Scientist: What does the binder, a nanobody, cover on this target, a transcriptional regulator from Methylobacterium?

Colleague: A mostly helical surface: two helical stretches, the short loop joining them, and the edge of another helix. It mixes greasy side chains with basic ones, so a binder can offer it both apolar packing and polar or acidic partners. Nothing here is measured in a laboratory; the structures are computed, and each effect is called from how a structure prediction model rates the interface.

Scientist: These are the sequences, numbered from the first residue of each chain.

Target: MGKASTHPVISKAIRYFGSQALMAKAIGSSQSAISRMLLLEIAVTAEVAVAIDRASSGAVPRWEIRPDLWDQPIRASAKYEVEAHA

Starting nanobody: QVQLVESGGGLVQAGGSLRLSCAASERTSSLRLTGWFRQAPGKEREFVAAILRILDITDYADSVKGRFTISRDNNKNTISLQMNSLKPEDTAVYYCAAIKNNEIGDSVEDFPHWGQGTQVTVSS

In silico complex, binder last:
């Protein structure tokens, strides 16, 4: 009776954008493709991982989505460093 | 804490138009996602429309597509809902809701900030 697994990083992205429909528009994909990625039915391509990273301003970074393709940044994972406290 | 105040509700005949406005206590540039929900008597609150701060990307419930338009005005610090071709089924209390840039909820469409609502009544 188990529930099918879902992609935890894609789930985080969907929550960031608010819905699958909003995410689809933000990254230039379709709601169907996002649903399939979430349900582990299709892989997240390198192009899509980059689009998610860029559209989320790094809140959902490509190295979390495809760790086989990108290494986590060594310097405190700090792509999104806050240079000034305003 | 973000305070949201809706205005512009009222009584209108079917086929008419109304424009709802939501004033935010913080700059709209600090709100990652804003939206409108509605609740008719005896029904669950339902999604109406949302706008992402990024590129003003919008989404709508199927029941309102082509009739309603959500927009954001950074100068007035407001989020608006233009409602055209109104139907009696659109009768509800309409709520503005928002998510700040630094908030991610536990579930999809989990909005931590809500207004008090404004009544829209569409007569036939």
């Amino acid at each position: 009776m188990g529930k099918a697994s879902t992609h935890p990083v894609i789930s985080k992205a969907i929550r960031y954008f608010g819905s699958q429909a909003l995410m689809a528009k933000a990254i230039g994909s379709s709601q169907s493709a996002i649903s399939r990625m979430l349900l582990l039915e299709i892989a997240v391509t390198a192009e899509v991982a980059v689009a998610i990273d860029r559209a989320s301003s790094g809140a959902v970074p490509r190295w979390e989505i495809r760790p086989d393709l990108w290494d986590q940044p060594i310097r405190a994972s700090a792509k999104y460093e806050v240079e000034a406290h305003a | 804490q973000v305070q949201l105040v809706e205005s512009g509700g009222g009584l209108v005949q079917a086929g008419g138009s109304l424009r709802l406005s939501c004033a935010a206590s913080e700059r709209t540039s600090s709100l990652r996602l804003t939206g409108w929900f509605r609740q008719a008597p005896g029904k669950e609150r339902e999604f109406v429309a949302a706008i992402l701060r990024i590129l003003d990307i919008t989404d709508y419930a199927d029941s309102v597509k082509g009739r309603f338009t959500i927009s954001r005005d950074n100068n007035k610090n407001t989020i608006s809902l233009q409602m055209n071709s109104l139907k009696p089924e659109d009768t509800a209390v309409y709520y503005c809701a928002a998510i700040k840039n630094n908030e991610i909820g536990d579930s999809v469409e989990d909005f931590p900030h809500w207004g008090q609502g404004t009544q829209v009544t569409v007569s036939s």

Colleague: In the starting model, the binder's CDR1 places R32 on the target's Y16 and L33 on L22. From CDR2, L52 packs on F17 and L22, I57 on K25 and A26, and D59 forms a salt bridge with K25. CDR3 runs along R15, Y16 and the G18–S19 loop.

Scientist: Trial 1 is L33K/I104T. In the starting design, the binder's L33 packs on the target's L22, and I104 in CDR3 packs on R15 and Y16. What happens?

Colleague: The modelled interface deteriorates greatly, so the starting design remains the incumbent. The model finds no dependable placement for the variant, leaving no new contacts to read. Both replacements put polarity where an apolar side chain sat, a likely problem, but the pair can't be separated here.

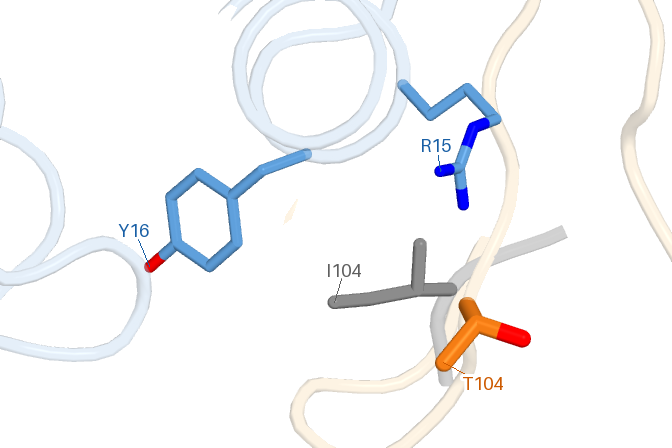
I104T in close-up, with the old side chain gray, the new one orange and the target's R15 and Y16 blue; the variant is laid onto the earlier design's pose. Here and below, any dashes link polar atoms that lie close in one sampled model; some don't hold up in repeat predictions, and the text doesn't count them.

Scientist: Trial 2 is L33H/S107G. L33 is again the residue on L22, while S107 in CDR3 only grazes the target's R15.

Colleague: This variant is a far poorer predicted binder, and the incumbent stands. Its position on the target is again unresolved. Histidine is more polar than leucine, which may suit the spot beside L22 badly, though S107G could contribute too.

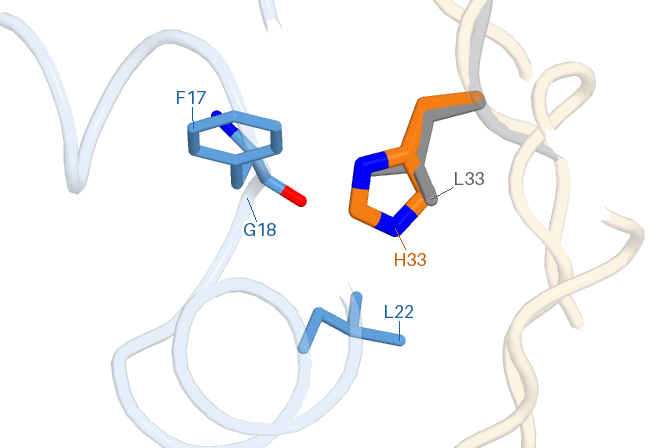
L33H beside the target's F17, G18 and L22, with the variant laid onto the earlier design's pose.

Scientist: Trial 3 is E109Y. E109, also in CDR3, makes a backbone-to-backbone H-bond with the target's G18. Does the replacement matter?

Colleague: It does: the modelled interface improves, and E109Y becomes the incumbent. Y109 keeps the backbone H-bond, packs on G18, S19 and L22, and adds an H-bond to S19. L33 loses its steady packing on L22 in exchange. Tyrosine's larger aromatic surface probably accounts for the added packing.

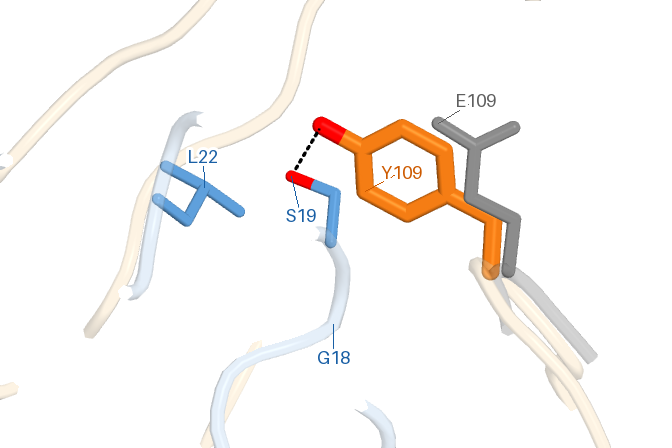
E109Y in close-up with the target's G18, S19 and L22.

Scientist: Trial 4 is L33S, alone. In the incumbent, L33 has only slight contact with the target's F17, G18 and L22.

Colleague: Even so, the variant is predicted to bind much more weakly, and it is dropped. The model can't settle on how it sits against the target. Serine is smaller and more polar than leucine, which may be the trouble, but such light contacts don't explain so large a loss.

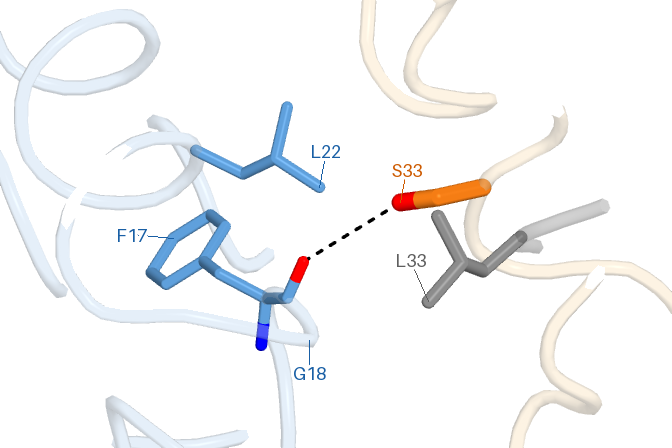
L33S in close-up with the target's F17, G18 and L22.

Scientist: Trial 5 is L52M/I57L, both in CDR2. L52 packs on the target's F17 and L22, and I57 on K25 and A26.

Colleague: The modelled interface deteriorates, and the incumbent is kept. Yet M52 still packs on F17 and L22 and even reaches A26, while L57 holds K25 and A26 as isoleucine did. The contacts don't explain the drop, and neither replacement can be blamed alone.

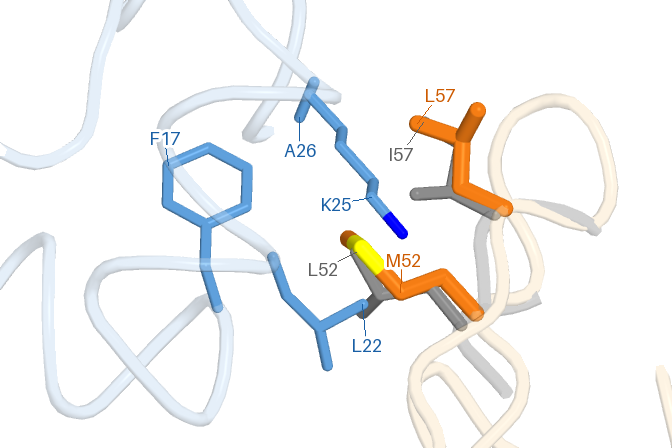
L52M and I57L in close-up with the target's F17, L22, K25 and A26.

Scientist: Trial 6 brings I57L back, now as I57L/G105P. I57 still packs on K25 and A26; G105, in CDR3, uses its backbone for an H-bond to the target's R15.

Colleague: This pair is a better predicted binder and becomes the incumbent. L57 keeps both of its contacts. P105 keeps the backbone H-bond and also packs on R15, perhaps because proline has a side chain to offer and glycine has none. Elsewhere, I54 now packs on F17, while Y109 loses both its H-bonds and its packing on L22. The credit belongs to the pair, since neither replacement is tested alone.

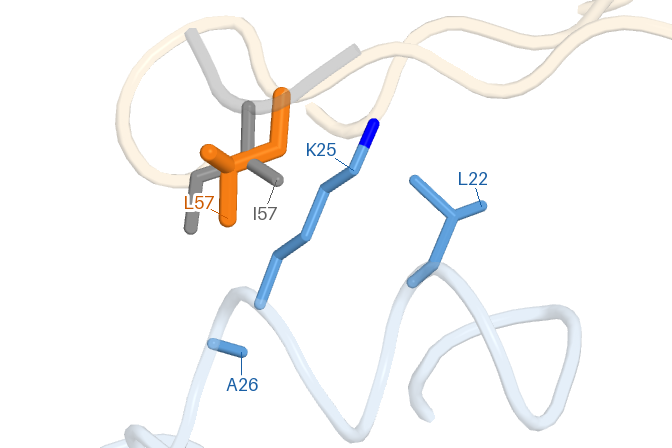
I57L in close-up with the target's L22, K25 and A26.

Scientist: Trial 7 is L33S/I104L. L33 still touches F17, G18 and L22 only lightly, whereas I104 now packs on the target's K12, R15 and Y16.

Colleague: The modelled interface deteriorates greatly, so the incumbent is unchanged. No trustworthy arrangement on the target emerges. L33S alone gives the same kind of collapse in trial 4, so the polar serine is the likelier culprit; leucine at 104 is still apolar.

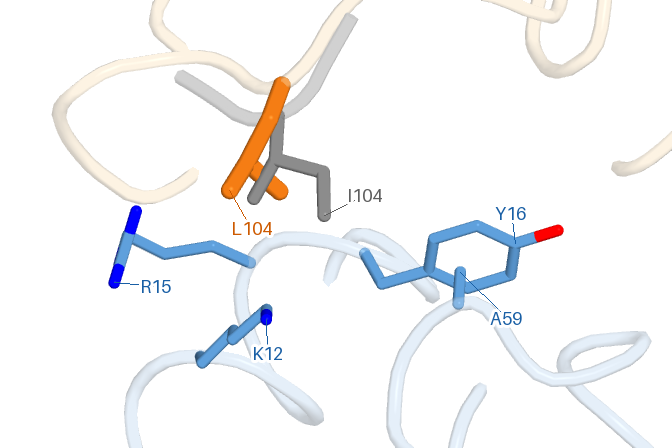
I104L in close-up with the target's K12, R15, Y16 and A59.

Scientist: Trial 8 is L55G. L55 lies in CDR2 but has no lasting contact with the target.

Colleague: The prediction hardly moves, and the incumbent stays. G55 makes no steady contact either, although nearby I54 loses its packing on F17. With the side chain at 55 off the target, a small effect is unsurprising.

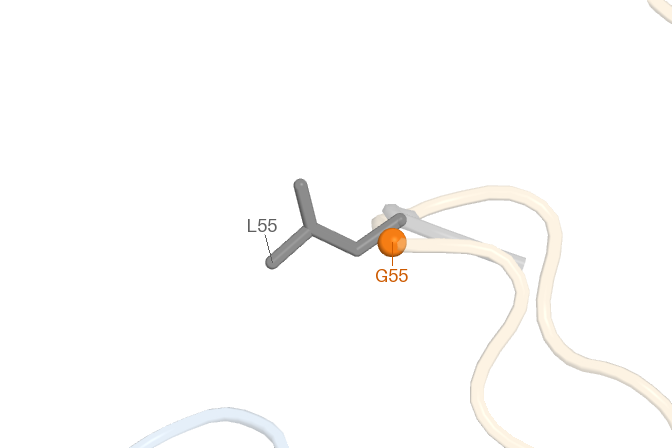
L55G in close-up, with no target residue near enough to be drawn.

Scientist: Trial 9 is L33K, this time without a partner. The leucine has the same light contact with F17, G18 and L22.

Colleague: The variant is a far poorer predicted binder and is set aside. Once more the model offers no reliable pose. Lysine is long, so lost length is not the issue; its charge near apolar F17 and L22 is the more plausible fault.

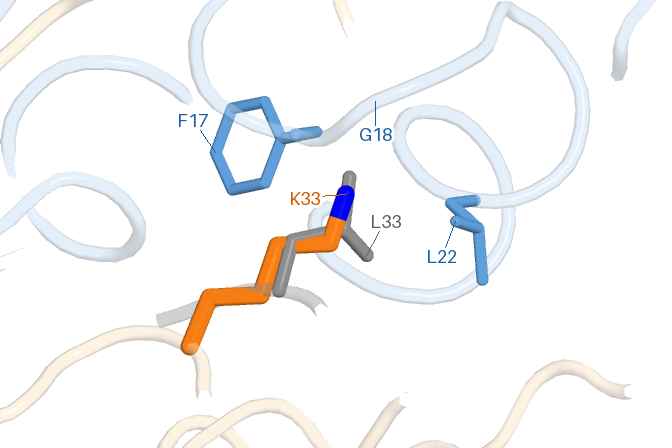
L33K in close-up with the target's F17, G18 and L22.

Scientist: Trial 10 is I54R/D106A. In CDR2, I54 packs on the target's F17; in CDR3, D106 just brushes R15.

Colleague: Predicted binding stays about level, so the incumbent is retained. R54 gives up F17 and packs on the target's A55 instead, while A106 brushes R15 much as aspartate did. One packing contact seems to stand in for another, though the two replacements could also offset each other.

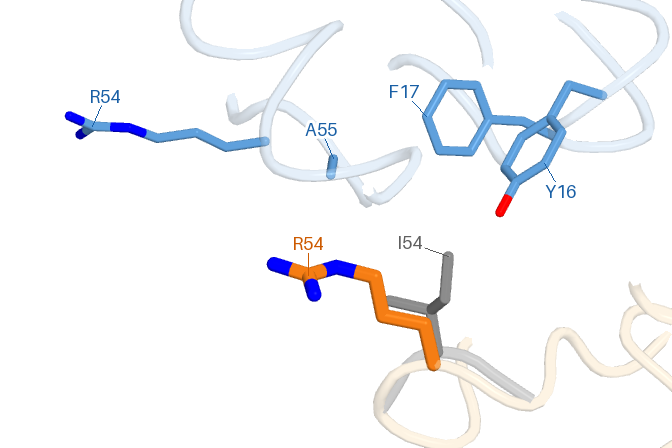
I54R in close-up with the target's Y16, F17, R54 and A55.

Scientist: Trial 11 is T28L. T28 is in CDR1, with no steady contact to the target.

Colleague: There is no real change in the modelled interface, and the incumbent remains. L28 doesn't settle on the target either, so its extra apolar surface has nothing there to pack against.

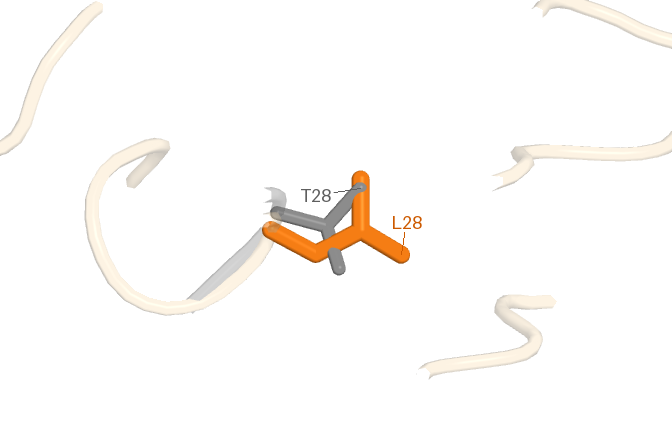
T28L in close-up, with no target residue near enough to be drawn.

Scientist: Trial 12 is L33N/T58Q. L33 sits lightly by F17, G18 and L22, and T58 in CDR2 makes a backbone H-bond to the target's K25.

Colleague: The pair is predicted to bind much more weakly, and the incumbent holds. The model again fails to commit to a placement. Asparagine is another polar replacement at 33, where serine and lysine each fail alone, so it is the first suspect. What T58Q does by itself stays unknown.

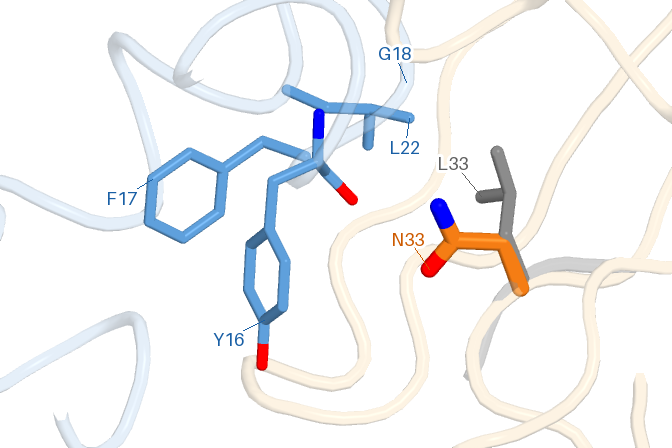
L33N near the target's Y16, F17, G18 and L22, with the variant laid onto the earlier design's pose.

Scientist: Trial 13 is F111Y, near the end of CDR3. F111 has no steady contact with the target.

Colleague: The modelled interface improves, and F111Y joins the incumbent. Y111 makes no steady target contact either, so the contacts don't explain the gain. The replacement adds one hydroxyl to the same aromatic ring; an effect within the binder is possible, but nothing here shows it.

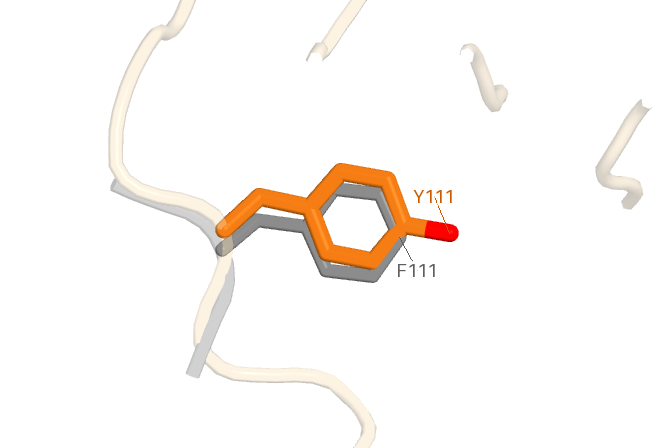
F111Y in close-up, with no target residue near enough to be drawn.

Scientist: Trial 14 is next door: P112H. P112 also has no steady contact with the target.

Colleague: The result is roughly even, and the incumbent isn't replaced. H112 stays off the target, while L33 gains packing on F17 and G18. That extra packing brings no clear predicted benefit.

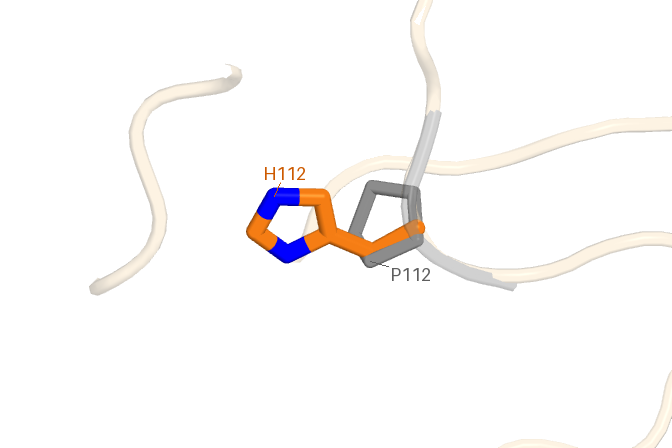
P112H in close-up, with no target residue near enough to be drawn.

Scientist: Trial 15 is L57W. The incumbent's L57 packs on the target's K25 and A26.

Colleague: The tryptophan variant is a poorer predicted binder, so L57 stays. W57 keeps K25 but loses A26. Its bulk may fit less well beside the small alanine.

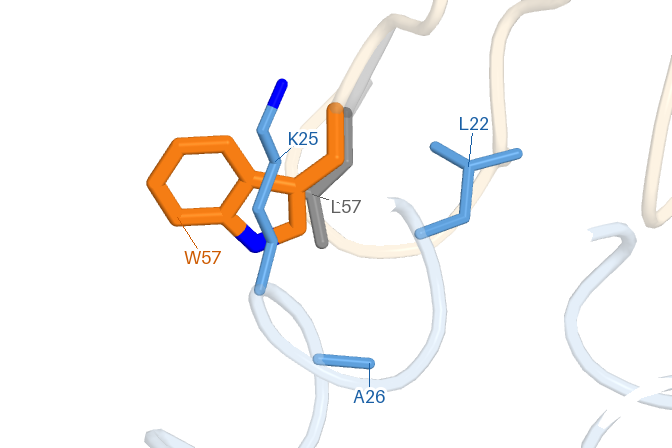
L57W in close-up with the target's L22, K25 and A26.

Scientist: Trial 16 is I104S, by itself. I104 packs on K12, R15 and Y16.

Colleague: The variant is predicted to bind more weakly, and the incumbent keeps its isoleucine. S104 has no steady target contact, and P105 stops packing on R15. L33 gains packing on G18 and V108 on I14, which evidently doesn't compensate. Serine is probably too small and polar to replace the lost apolar packing.

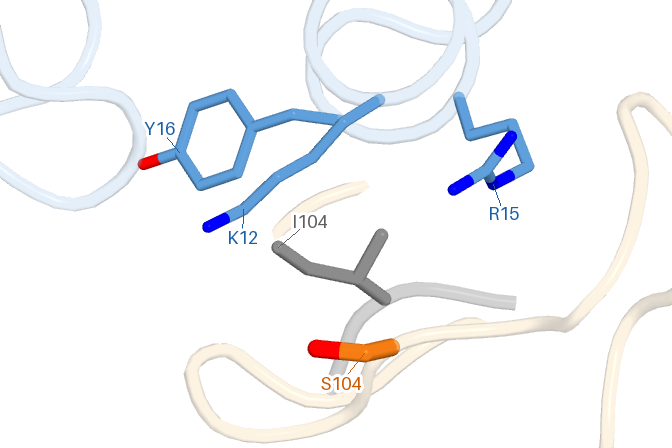
I104S in close-up with the target's K12, R15 and Y16.

Scientist: Trial 17 is P105Y. P105 packs on R15 and makes a backbone H-bond to it.

Colleague: The modelled interface deteriorates greatly, and P105 is kept. Y105 retains the backbone H-bond but not the packing, and neighboring I104 loses K12, R15 and Y16 altogether. Tyrosine's size may disturb this part of the loop.

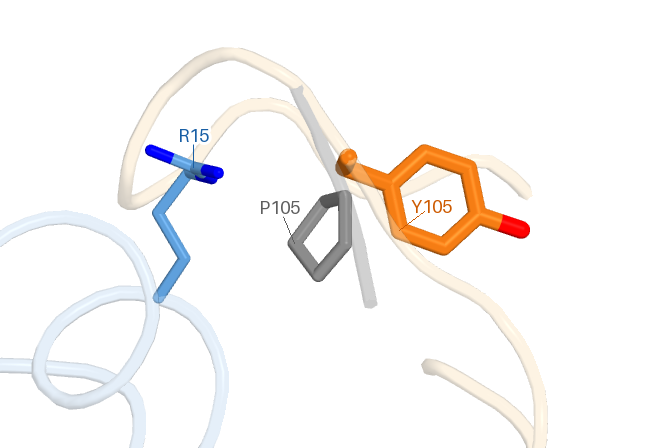
P105Y in close-up with the target's R15.

Scientist: Trial 18 is I104L, now alone. I104 has its usual three partners, K12, R15 and Y16.

Colleague: The two are about equal as predicted binders, so the incumbent stays as it is. L104 packs on the same three residues; L33 gains G18, and P105 loses its packing on R15. Leucine and isoleucine are similar in size and both apolar, which fits the even result.

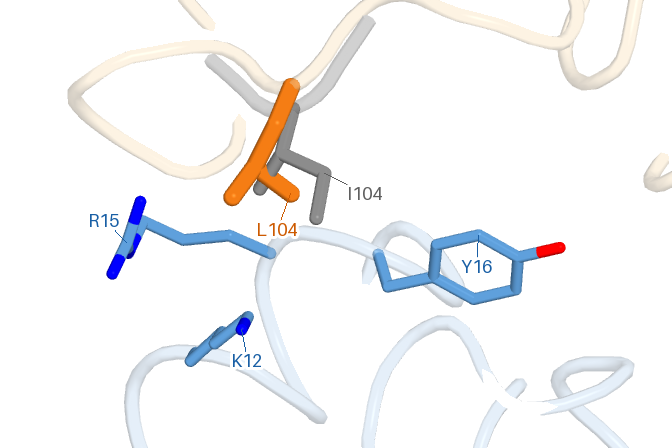
I104L in close-up with the target's K12, R15 and Y16.

Scientist: Which design is the overall best, then?

Colleague: The one from trial 13, which carries E109Y, I57L, G105P and F111Y. It is a far better predicted binder than the starting design.

Final nanobody: QVQLVESGGGLVQAGGSLRLSCAASERTSSLRLTGWFRQAPGKEREFVAAILRILDLTDYADSVKGRFTISRDNNKNTISLQMNSLKPEDTAVYYCAAIKNNEIPDSVYDYPHWGQGTQVTVSS

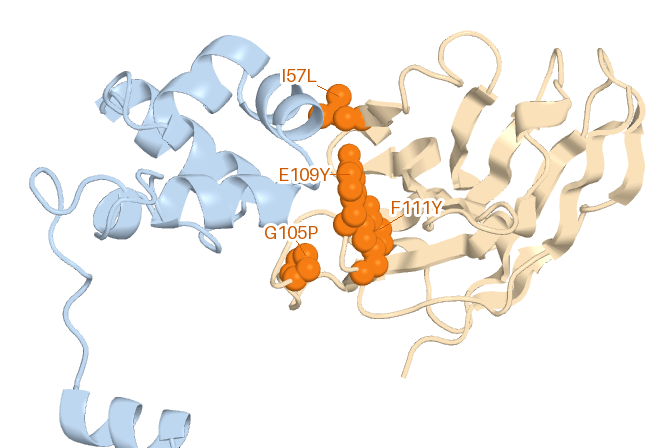
The whole final complex, with the target pale blue, the binder pale orange and the side chains that differ from the start shown as orange spheres.

Scientist: So what does this target want from a binder?

Colleague: The predictions favor an apolar residue at 104, against K12, R15 and Y16: isoleucine and leucine are equivalent there, while serine is worse. They favor keeping leucine at 33. Serine and lysine each fail badly alone, and histidine and asparagine fail in pairs; no other apolar side chain is tried.

At 57, leucine over K25 and A26 is favored over tryptophan, but its advantage over isoleucine is unproven. Proline at 105 is strongly favored over tyrosine; its gain over glycine comes only alongside I57L. L52 packs on F17 and is best left alone, with the caution that L52M is tried only in a pair.

Tyrosine at 109 helps when introduced, though it has no steady contact in the final model, and tyrosine at 111 helps for reasons the contacts don't show. R32 on Y16, the backbone H-bond from T58 to K25, and D59 by S19 and L22 also hold the final interface. R32 and D59 are never varied, so their importance is inferred from contacts alone.

What to avoid is polarity at 33 or 104 and bulk at 57 or 105. Positions 28, 55 and 112 look tolerant of the single replacements tried, so they offer little predicted leverage. Whether any of these designs really binds remains unknown.